# Substitutions in a nanobody directed at an HscB homolog

The target is a co-chaperone protein HscB homolog from Gammaproteobacteria.

Target sequence: MSEASGPDYFGLFGLPESFEVDTEALAERYRELQREAHPDRHAGGDDRQRRIAVQEAANINEGYRVLKDPVARARHLLERRGLPMNDETDTTMDPSFLMQQMELREQLAAVRQADDPFAALEDLRRTVDGAAREQREALAADFADGSQEALERAREGVRKLQFLQKLAAEADAVDEDLTEAS

Starting nanobody, numbered sequentially along the chain: EVQLVESGGGLVKPGGSLRLSCAASGFTFWVRAMAWFRQAPGKEREFVSAIAEDGGTYYADSVKGRFTISRDNAKNSLYLQMNSLRAEDTAVYYCAALGLLRKYSTDPEDWPYWGQGTLVTVSS

This is the structural model for those sequences.
């Protein structure tokens, strides 16, 4: 039976394998590894060593990308725990979340037509940021629990967090548009 | 560039001891598994001992109980304490380092980085 799958990015950066990550420690570890990474051109290197150095630099960059983003980090943890996500087949979601998703989409679409678009956008961002914070806390608890049931909840939680992060980015884009037009 | 430089080899009588050192530079040492391999005249390079990044140690059956591998991450150094040496231990000893995200292996082909070797001769 498979125990763990996927690369050990937590080990690569010398961090505990958990959803909660000390992001300053992560950044410091990344800079350390990046300074030592070898683009080839030093004396004595052969083609094999140069190819290995390129692959190692790519692994460092990918590991950093995965661990610094809470969504990518959670997906990685699920894969290592034997419960990988499949976006093409895992489309069923909590009905109350789907309703919330619709309501938030409508709020964003209505911002430009509001009496005070900047105030409407600020209210939307507050709601989205609060929901994202709650979802990150729930993910941390689910991963700390580690039971099959908790990890299944985490799969749904990752989808919720991913939506909230995407919506926040879209709200930022609307904010920039409004600022330029003012 | 990566450099692994072995030292501490020499001539010793059967039953004696030697301590090998390997100084590493040009990569981040603490994240890598490190190993000693050896090659006797006319034979293939064979695994001796390895130490993982978390400190776990592994030994070939022929040296278990007699050799001790260790590392000092602050000094980027790998060590092999060899006790109760036998004529069969005569070989060139090589320091090796594993690639990132790779597991321990006894197969020399899996190790991308090697030193030049240091000769150990066990003779009366």
């Amino acid at each position: 039976m498979s125990e763990a799958s996927g690369p050990d990015y937590f080990g690569l950066f010398g961090l505990p394998e958990s959803f909660e990550v000390d992001t300053e420690a992560l950044a410091e570890r990344y800079r350390e590894l990046q300074r030592e990474a070898h683009p080839d051109r030093h004396a004595g290197g052969d083609d094999r060593q140069r190819r290995i150095a390129v692959q190692e630099a790519a692994n460092i960059n990918e590991g950093y990308r995965v661990l610094k983003d809470p969504v990518a980090r959670a997906r990685h943890l699920l894969e290592r725990r034997g419960l990988p996500m499949n976006d093409e087949t895992d489309t069923t979601m909590d009905p109350s979340f789907l309703m919330q998703q619709m309501e938030l989409r409508e709020q964003l679409a209505a911002v430009r037509q509001a009496d005070d678009p900047f105030a409407a956008l600020e209210d939307l961002r507050r709601t989205v940021d609060g929901a994202a914070r709650e979802q990150r806390e729930a993910l941390a608890a689910d991963f700390a629990d580690g039971s099959q049931e908790a990890l299944e909840r985490a799969r749904e939680g990752v989808r919720k967090l991913q939506f909230l992060q995407k919506l926040a980015a879209e709200a930022d884009a609307v904010d920039e548009d409004l600022t330029e037009a003012s | 560039e990566v450099q692994l430089v072995e030292s501490g080899g020499g001539l010793v009588k059967p039953g004696g001891s030697l301590r090998l050192s390997c100084a590493a530079s040009g990569f981040t040492f603490w994240v890598r598994a490190m190993a000693w391999f050896r090659q006797a005249p006319g034979k293939e390079r064979e695994f001796v001992s390895a130490i993982a990044e978390d400190g776990g140690t592994y030994y070939a059956d022929s040296v278990k109980g007699r050799f001790t591998i260790s590392r000092d991450n602050a000094k980027n150094s790998l060590y092999l304490q060899m006790n109760s040496l036998r004529a069969e231990d005569t070989a060139v000893y090589y320091c090796a380092a594993l690639g990132l995200l790779r597991k321990y292996s006894t197969d020399p082909e899996d190790w991308p980085y090697w030193g030049q070797g240091t000769l150990v001769t066990v003779s009366s």

All structures and binding outcomes described here are computed, and none has been measured.

## 1. V31E + L100G

In the starting binder, V31 in CDR1 rests against target L33, while L100 in CDR3 contacts target L12, E56 and I60 and hydrogen-bonds to E56 through its backbone. The effect of V31E + L100G is to reduce predicted binding, so the starting design remains the incumbent. The variant cannot be placed reliably on the target. Loss of hydrophobic contact is a likely cause, though the share of each substitution is unknown.

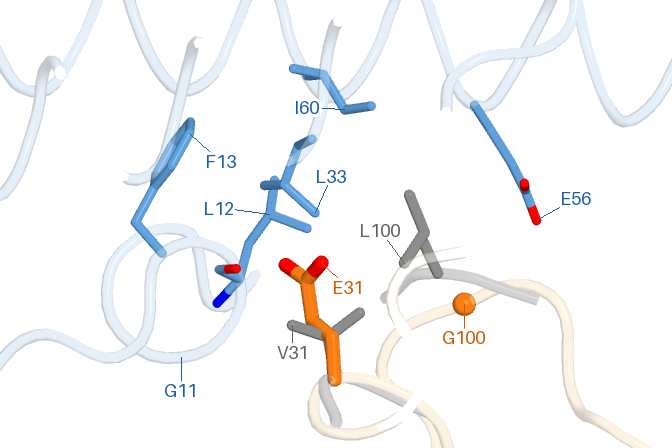
V31E + L100G overlaid on the incumbent's pose, with old side chains in gray, new ones in orange and target residues, including L12, L33, E56 and I60, in blue. Here and below, any dashes link polar atoms that lie close in one sampled model; some don't hold up in repeat predictions, and the text doesn't count them.

## 2. G99R

Binder G99 in CDR3 only grazes target E56. With G99R, modelled binding rises, and the variant becomes the incumbent. The arginine lies against target I52 and hydrogen-bonds to Q55, probably because its long aliphatic stem and polar tip reach surfaces that glycine cannot. Elsewhere, binder G26 gains a backbone hydrogen bond to target R41, and binder T28 exchanges its contact with target L33 for hydrogen bonding to E36.

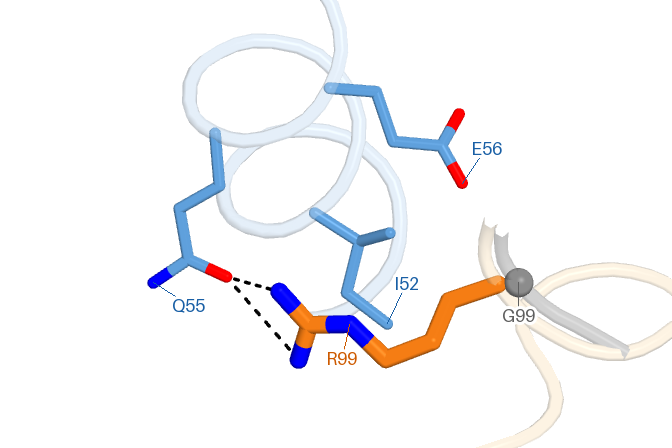
G99R beside target I52, Q55 and E56.

## 3. Y104F + P112D

Binder Y104 has no consistent partner on the target, whereas P112, also in CDR3, touches target I52 and makes a backbone hydrogen bond to Q49. When Y104F + P112D is introduced into the incumbent, predicted binding declines sharply. No dependable pose emerges. Replacing a rigid, nonpolar proline with aspartate may loosen the loop, but the lost tyrosine hydroxyl could also matter.

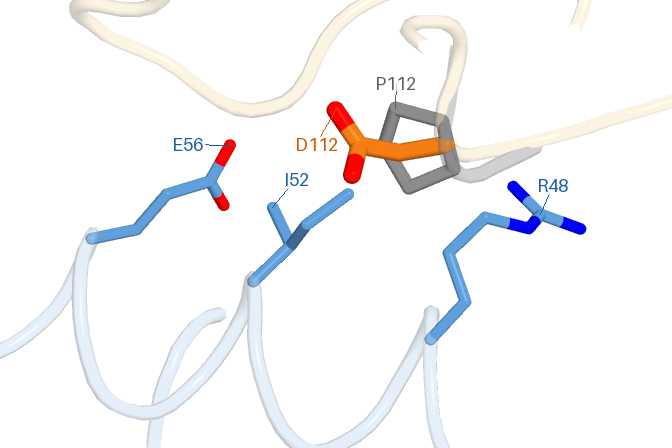
P112D overlaid on the incumbent's pose, near target R48, I52 and E56.

## 4. T28L

Binder T28 in CDR1 hydrogen-bonds to target E36 through both backbone and side chain. For predicted binding, T28L is detrimental, and the incumbent stands. The variant's contacts are uncertain. Leucine has no hydroxyl to offer the glutamate, which plausibly explains the loss.

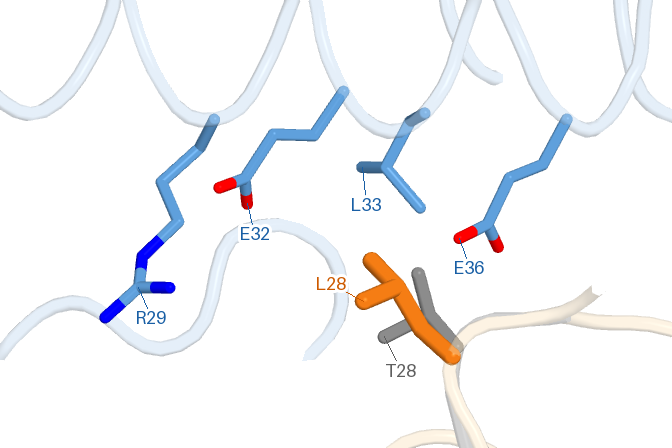
T28L with target R29, E32, L33 and E36.

## 5. L100H + E109W

Binder L100 sits among target L12, E56 and I60, and binder E109 in CDR3 forms a salt bridge with target R48. Overall, the L100H + E109W variant is predicted to bind far more weakly than the incumbent. Its position on the target is unresolved. Histidine brings polarity to a largely hydrophobic site and tryptophan cannot keep the salt bridge, so either could be responsible.

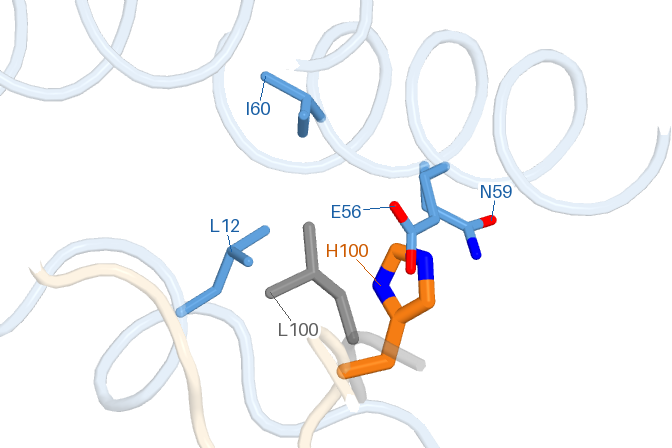
L100H superimposed on the incumbent's pose, with target L12, E56, N59 and I60.

## 6. L101N + E109D

Binder L101 in CDR3 nestles against target P7, Y9, L12 and N59, while binder E109 pairs with target R48. The binder carrying L101N + E109D falls far short of the incumbent in computed binding. It has no trustworthy pose. Asparagine may be too polar for the leucine's site, and the shorter aspartate may reach R48 less easily, but the trial does not separate these effects.

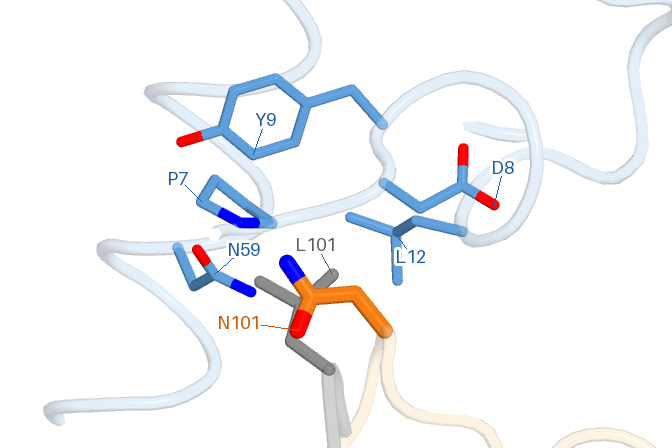
L101N among target P7, D8, Y9, L12 and N59.

## 7. F27L + Y113H

Binder F27 in CDR1 makes marginal contact with target E36, and binder Y113 in CDR3 leans on target H42 and Q49. In essence, F27L + Y113H greatly reduces predicted binding. The arrangement of the complex becomes uncertain. Both side chains shrink, which could cost internal support for CDR1, direct contact at position 113, or both.

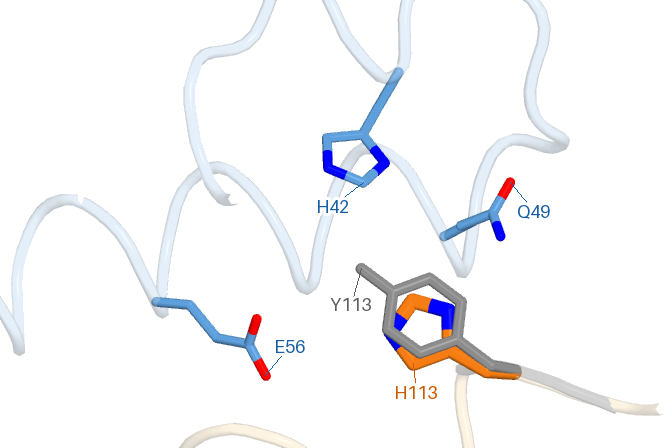
Y113H overlaid on the incumbent's pose, with target H42, Q49 and E56.

## 8. L100Y

Binder L100, which contacts target L12, E56 and I60, is now changed alone. With L100Y, modelled binding drops steeply, and the G99R design remains the incumbent. No reliable contacts can be assigned. The site probably suits a medium-sized aliphatic side chain better than a bulky ring with a polar tip, a reading also consistent with the glycine and histidine variants.

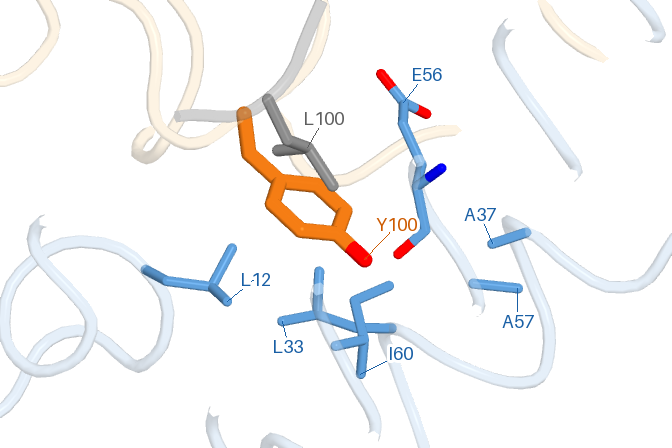
L100Y laid onto the incumbent's pose, near target L12, L33, E56 and I60.

## 9. W111Y

Binder W111 in CDR3 engages target R48 through a backbone hydrogen bond. When W111Y is introduced, predicted binding improves, and the substitution is carried forward alongside G99R. Tyrosine keeps the same bond and adds no contact, so the contacts do not explain the gain. The smaller ring may simply fit better within the binder.

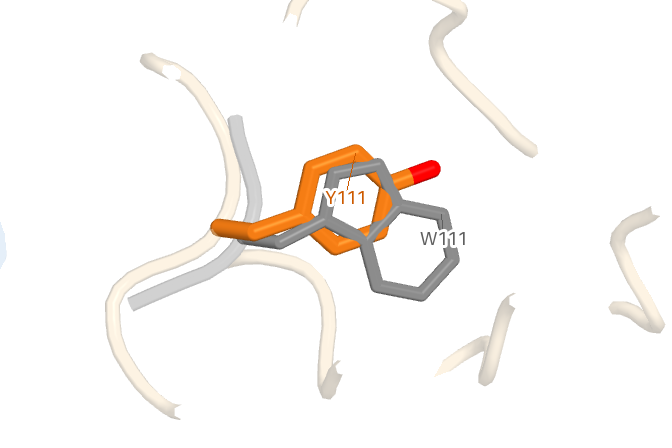
W111Y, with no target residue near enough to be drawn.

## 10. T28M + L101T

In the new incumbent, binder T28 still hydrogen-bonds to target E36, and binder L101 touches target P7, L12 and N59. For computed binding, T28M + L101T is strongly detrimental. The variant finds no well-defined pose. Methionine, like leucine earlier, lacks the hydroxyl at position 28, while threonine offers less hydrophobic surface at 101, and both may contribute.

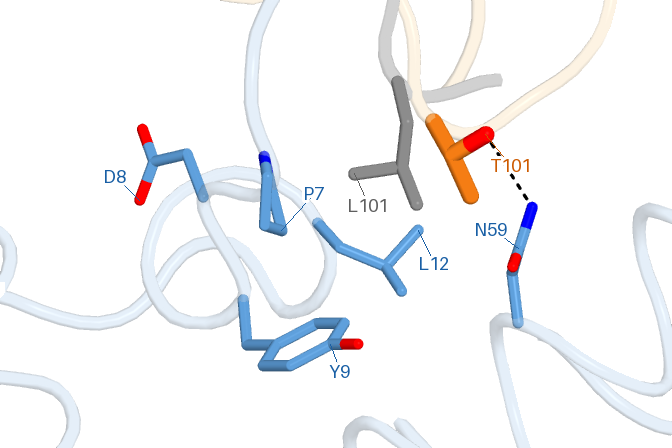
L101T beside target P7, D8, Y9, L12 and N59.

## 11. G26E

The backbone of binder G26 in CDR1 hydrogen-bonds to target R41. All told, the G26E variant is expected to bind much more weakly than the incumbent. Its placement is uncertain, even though a glutamate near an arginine might seem attractive. Glycine may permit a backbone conformation that other residues adopt poorly.

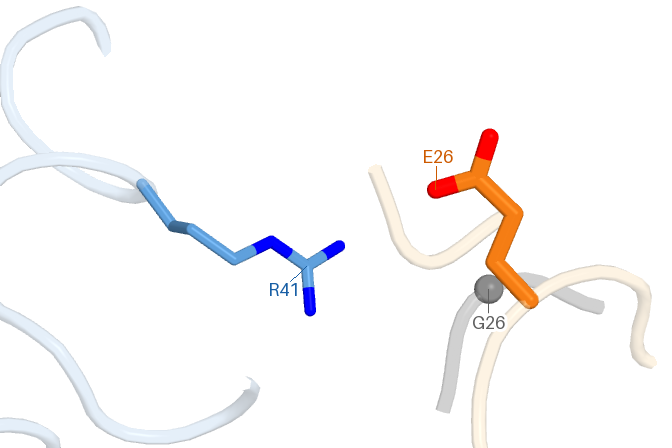
G26E overlaid on the incumbent's pose, next to target R41.

## 12. Y111T

Binder Y111 meets the target only through its backbone hydrogen bond to R48. The binder carrying Y111T underperforms the incumbent by a wide margin in predicted binding. No credible pose is obtained. Threonine could in principle make the same bond, so the aromatic ring shared by tryptophan and tyrosine probably helps hold CDR3 in shape.

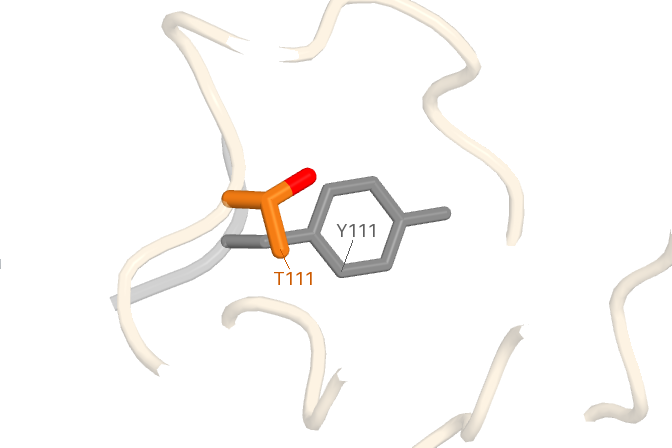
Y111T superimposed on the incumbent's pose, with no target residue close enough to show.

## 13. L101Y + Y111D

Binder L101 contacts target P7, L12 and N59, and the backbone of binder Y111 bonds to target R48. The effect of L101Y + Y111D is a large reduction in predicted binding. The new contacts cannot be established. Aspartate removes the ring at 111, as threonine does, and tyrosine may crowd the site at 101, but neither effect is isolated here.

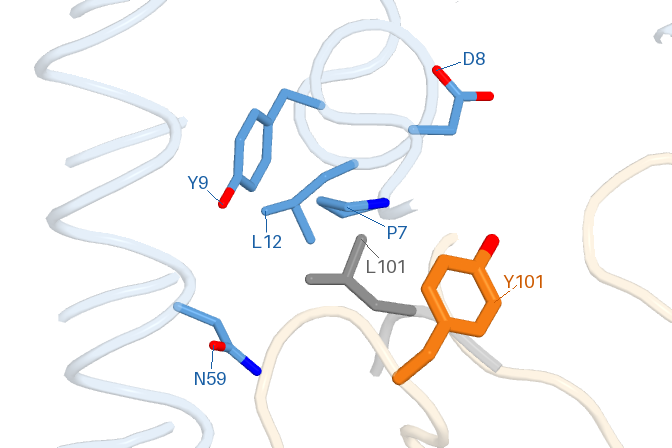
L101Y laid onto the incumbent's pose, among target P7, D8, Y9, L12 and N59.

## 14. W30T + E53R

Binder W30 in CDR1 lies against target G14 and R29, while binder E53 in CDR2 sits near the like charge of target D8. With W30T + E53R, modelled binding rises, and both substitutions join the incumbent. T30 only brushes R29, whereas R53 rests on target G11 and hydrogen-bonds to its backbone. Binder T28 also gains contact with target R29, and binder L101 with target D8. Relief of charge repulsion and the new hydrogen bond are plausible reasons, although removing the bulky tryptophan may help too.

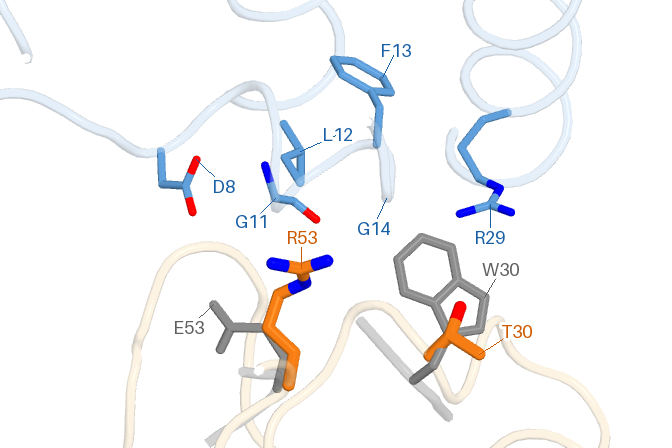
W30T + E53R with target D8, G11, G14 and R29.

## 15. G26D + E109D

Binder G26 retains its backbone bond to target R41, while binder E109 now only skims target R48, R51 and I52. When G26D + E109D is introduced into the incumbent, predicted binding declines severely. The pose is indeterminate. The resemblance to G26E suggests that losing glycine is again costly, though a contribution from E109D cannot be excluded.

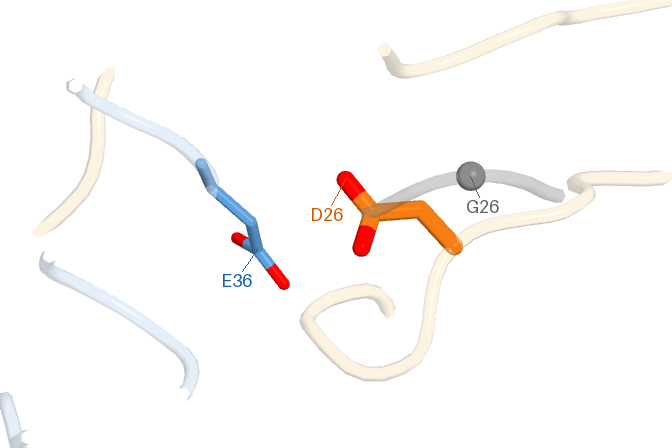
G26D overlaid on the incumbent's pose, near target E36.

## 16. T30S

Binder T30 has only a glancing contact with target R29. For predicted binding, T30S is highly detrimental. Serine has no stable contact, and binder T28, V31 and L101 lose their contacts with target R29, L12 and D8, respectively, although binder P112 gains a backbone hydrogen bond to target Q49. The small direct contact hardly accounts for so large a loss. Some bulk beyond that of serine may help position the neighbouring residues.

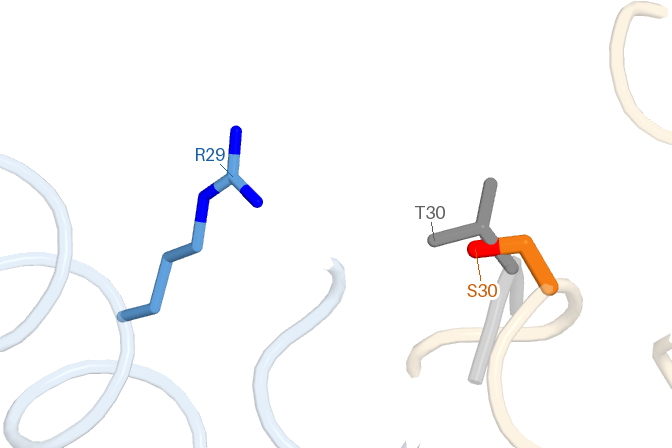
T30S beside target R29.

## 17. Y113K

Binder Y113 lies against target H42 and Q49. Overall, the Y113K variant is computed to bind far more weakly than the incumbent. It cannot be positioned with confidence. A flexible, charged lysine probably cannot replace the broad face of tyrosine, and the earlier histidine variant is compatible with a preference for the larger ring.

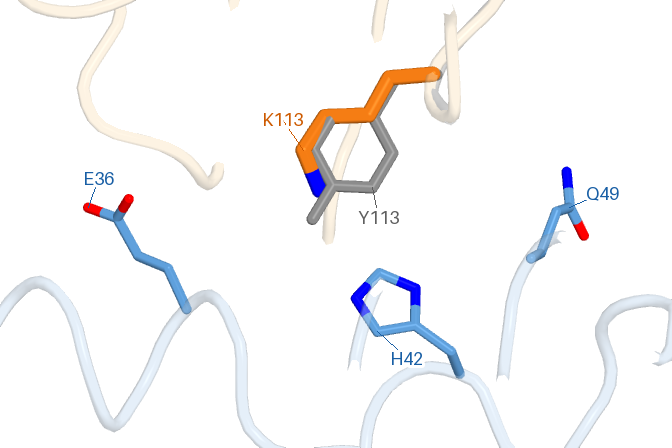
Y113K with target E36, H42 and Q49.

## 18. V31L

In the incumbent, binder V31 contacts target L12. The binder carrying V31L falls far below the incumbent in predicted binding and is not retained. The leucine meets target E32, L33 and E36, and the pose shifts. Binder R32 gains a salt bridge with target E36, while binder R53 loses its packing against target G11, hydrogen-bonds to the backbone of L12 and approaches the like charge of R29. Binder T28 loses contact with target R29, and binder L100 with target L12. The larger side chain appears to displace the binder, at a cost that the new contacts do not repay.

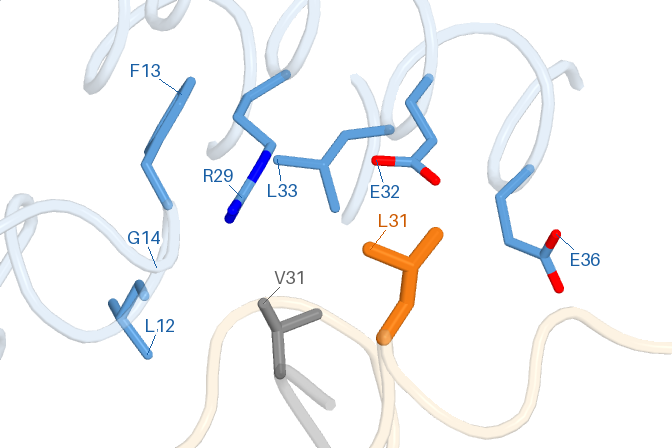
V31L among target L12, R29, E32, L33 and E36.

## The resulting design and its interface

The best design of the series carries W30T + E53R + G99R + W111Y. It is predicted to bind far better than the starting design, and its interface is modelled with confidence.

Final sequence: EVQLVESGGGLVKPGGSLRLSCAASGFTFTVRAMAWFRQAPGKEREFVSAIARDGGTYYADSVKGRFTISRDNAKNSLYLQMNSLRAEDTAVYYCAALRLLRKYSTDPEDYPYWGQGTLVTVSS

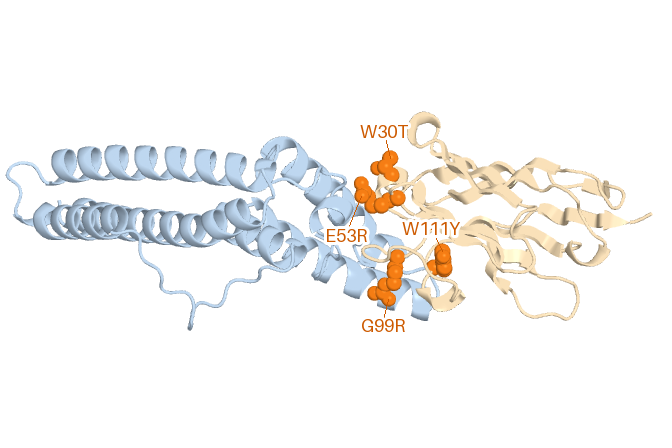
The whole final complex, with the target in pale blue, the binder in pale orange and the side chains that differ from the start as orange spheres.

In CDR3, the predictions favor leucines at binder positions 100 and 101, covering the target surface around P7, Y9, L12, N59 and I60, although position 101 is varied only in combination. Arginine is preferred to glycine at 99, where it reaches target I52 and Q55. Binder P112 and Y113 supply rings against target H42, Q49 and I52, and position 111 does best with tyrosine, probably for structural reasons.

In CDR1, the predictions favor glycine at 26, a threonine at 28 that hydrogen-bonds to target E36, threonine over serine at 30, and a compact valine at 31. Binder R32 forms a salt bridge with target E56 but is never varied. In CDR2, arginine at 53, tested together with T30, is favored over glutamate near target D8 and G11.

The changes to avoid, on these predictions, are acidic residues at binder position 26, loss of the hydroxyl at 28, extra bulk at 31, polar or aromatic replacements for the leucines at 100 and 101, and nonaromatic residues at 111 or 113.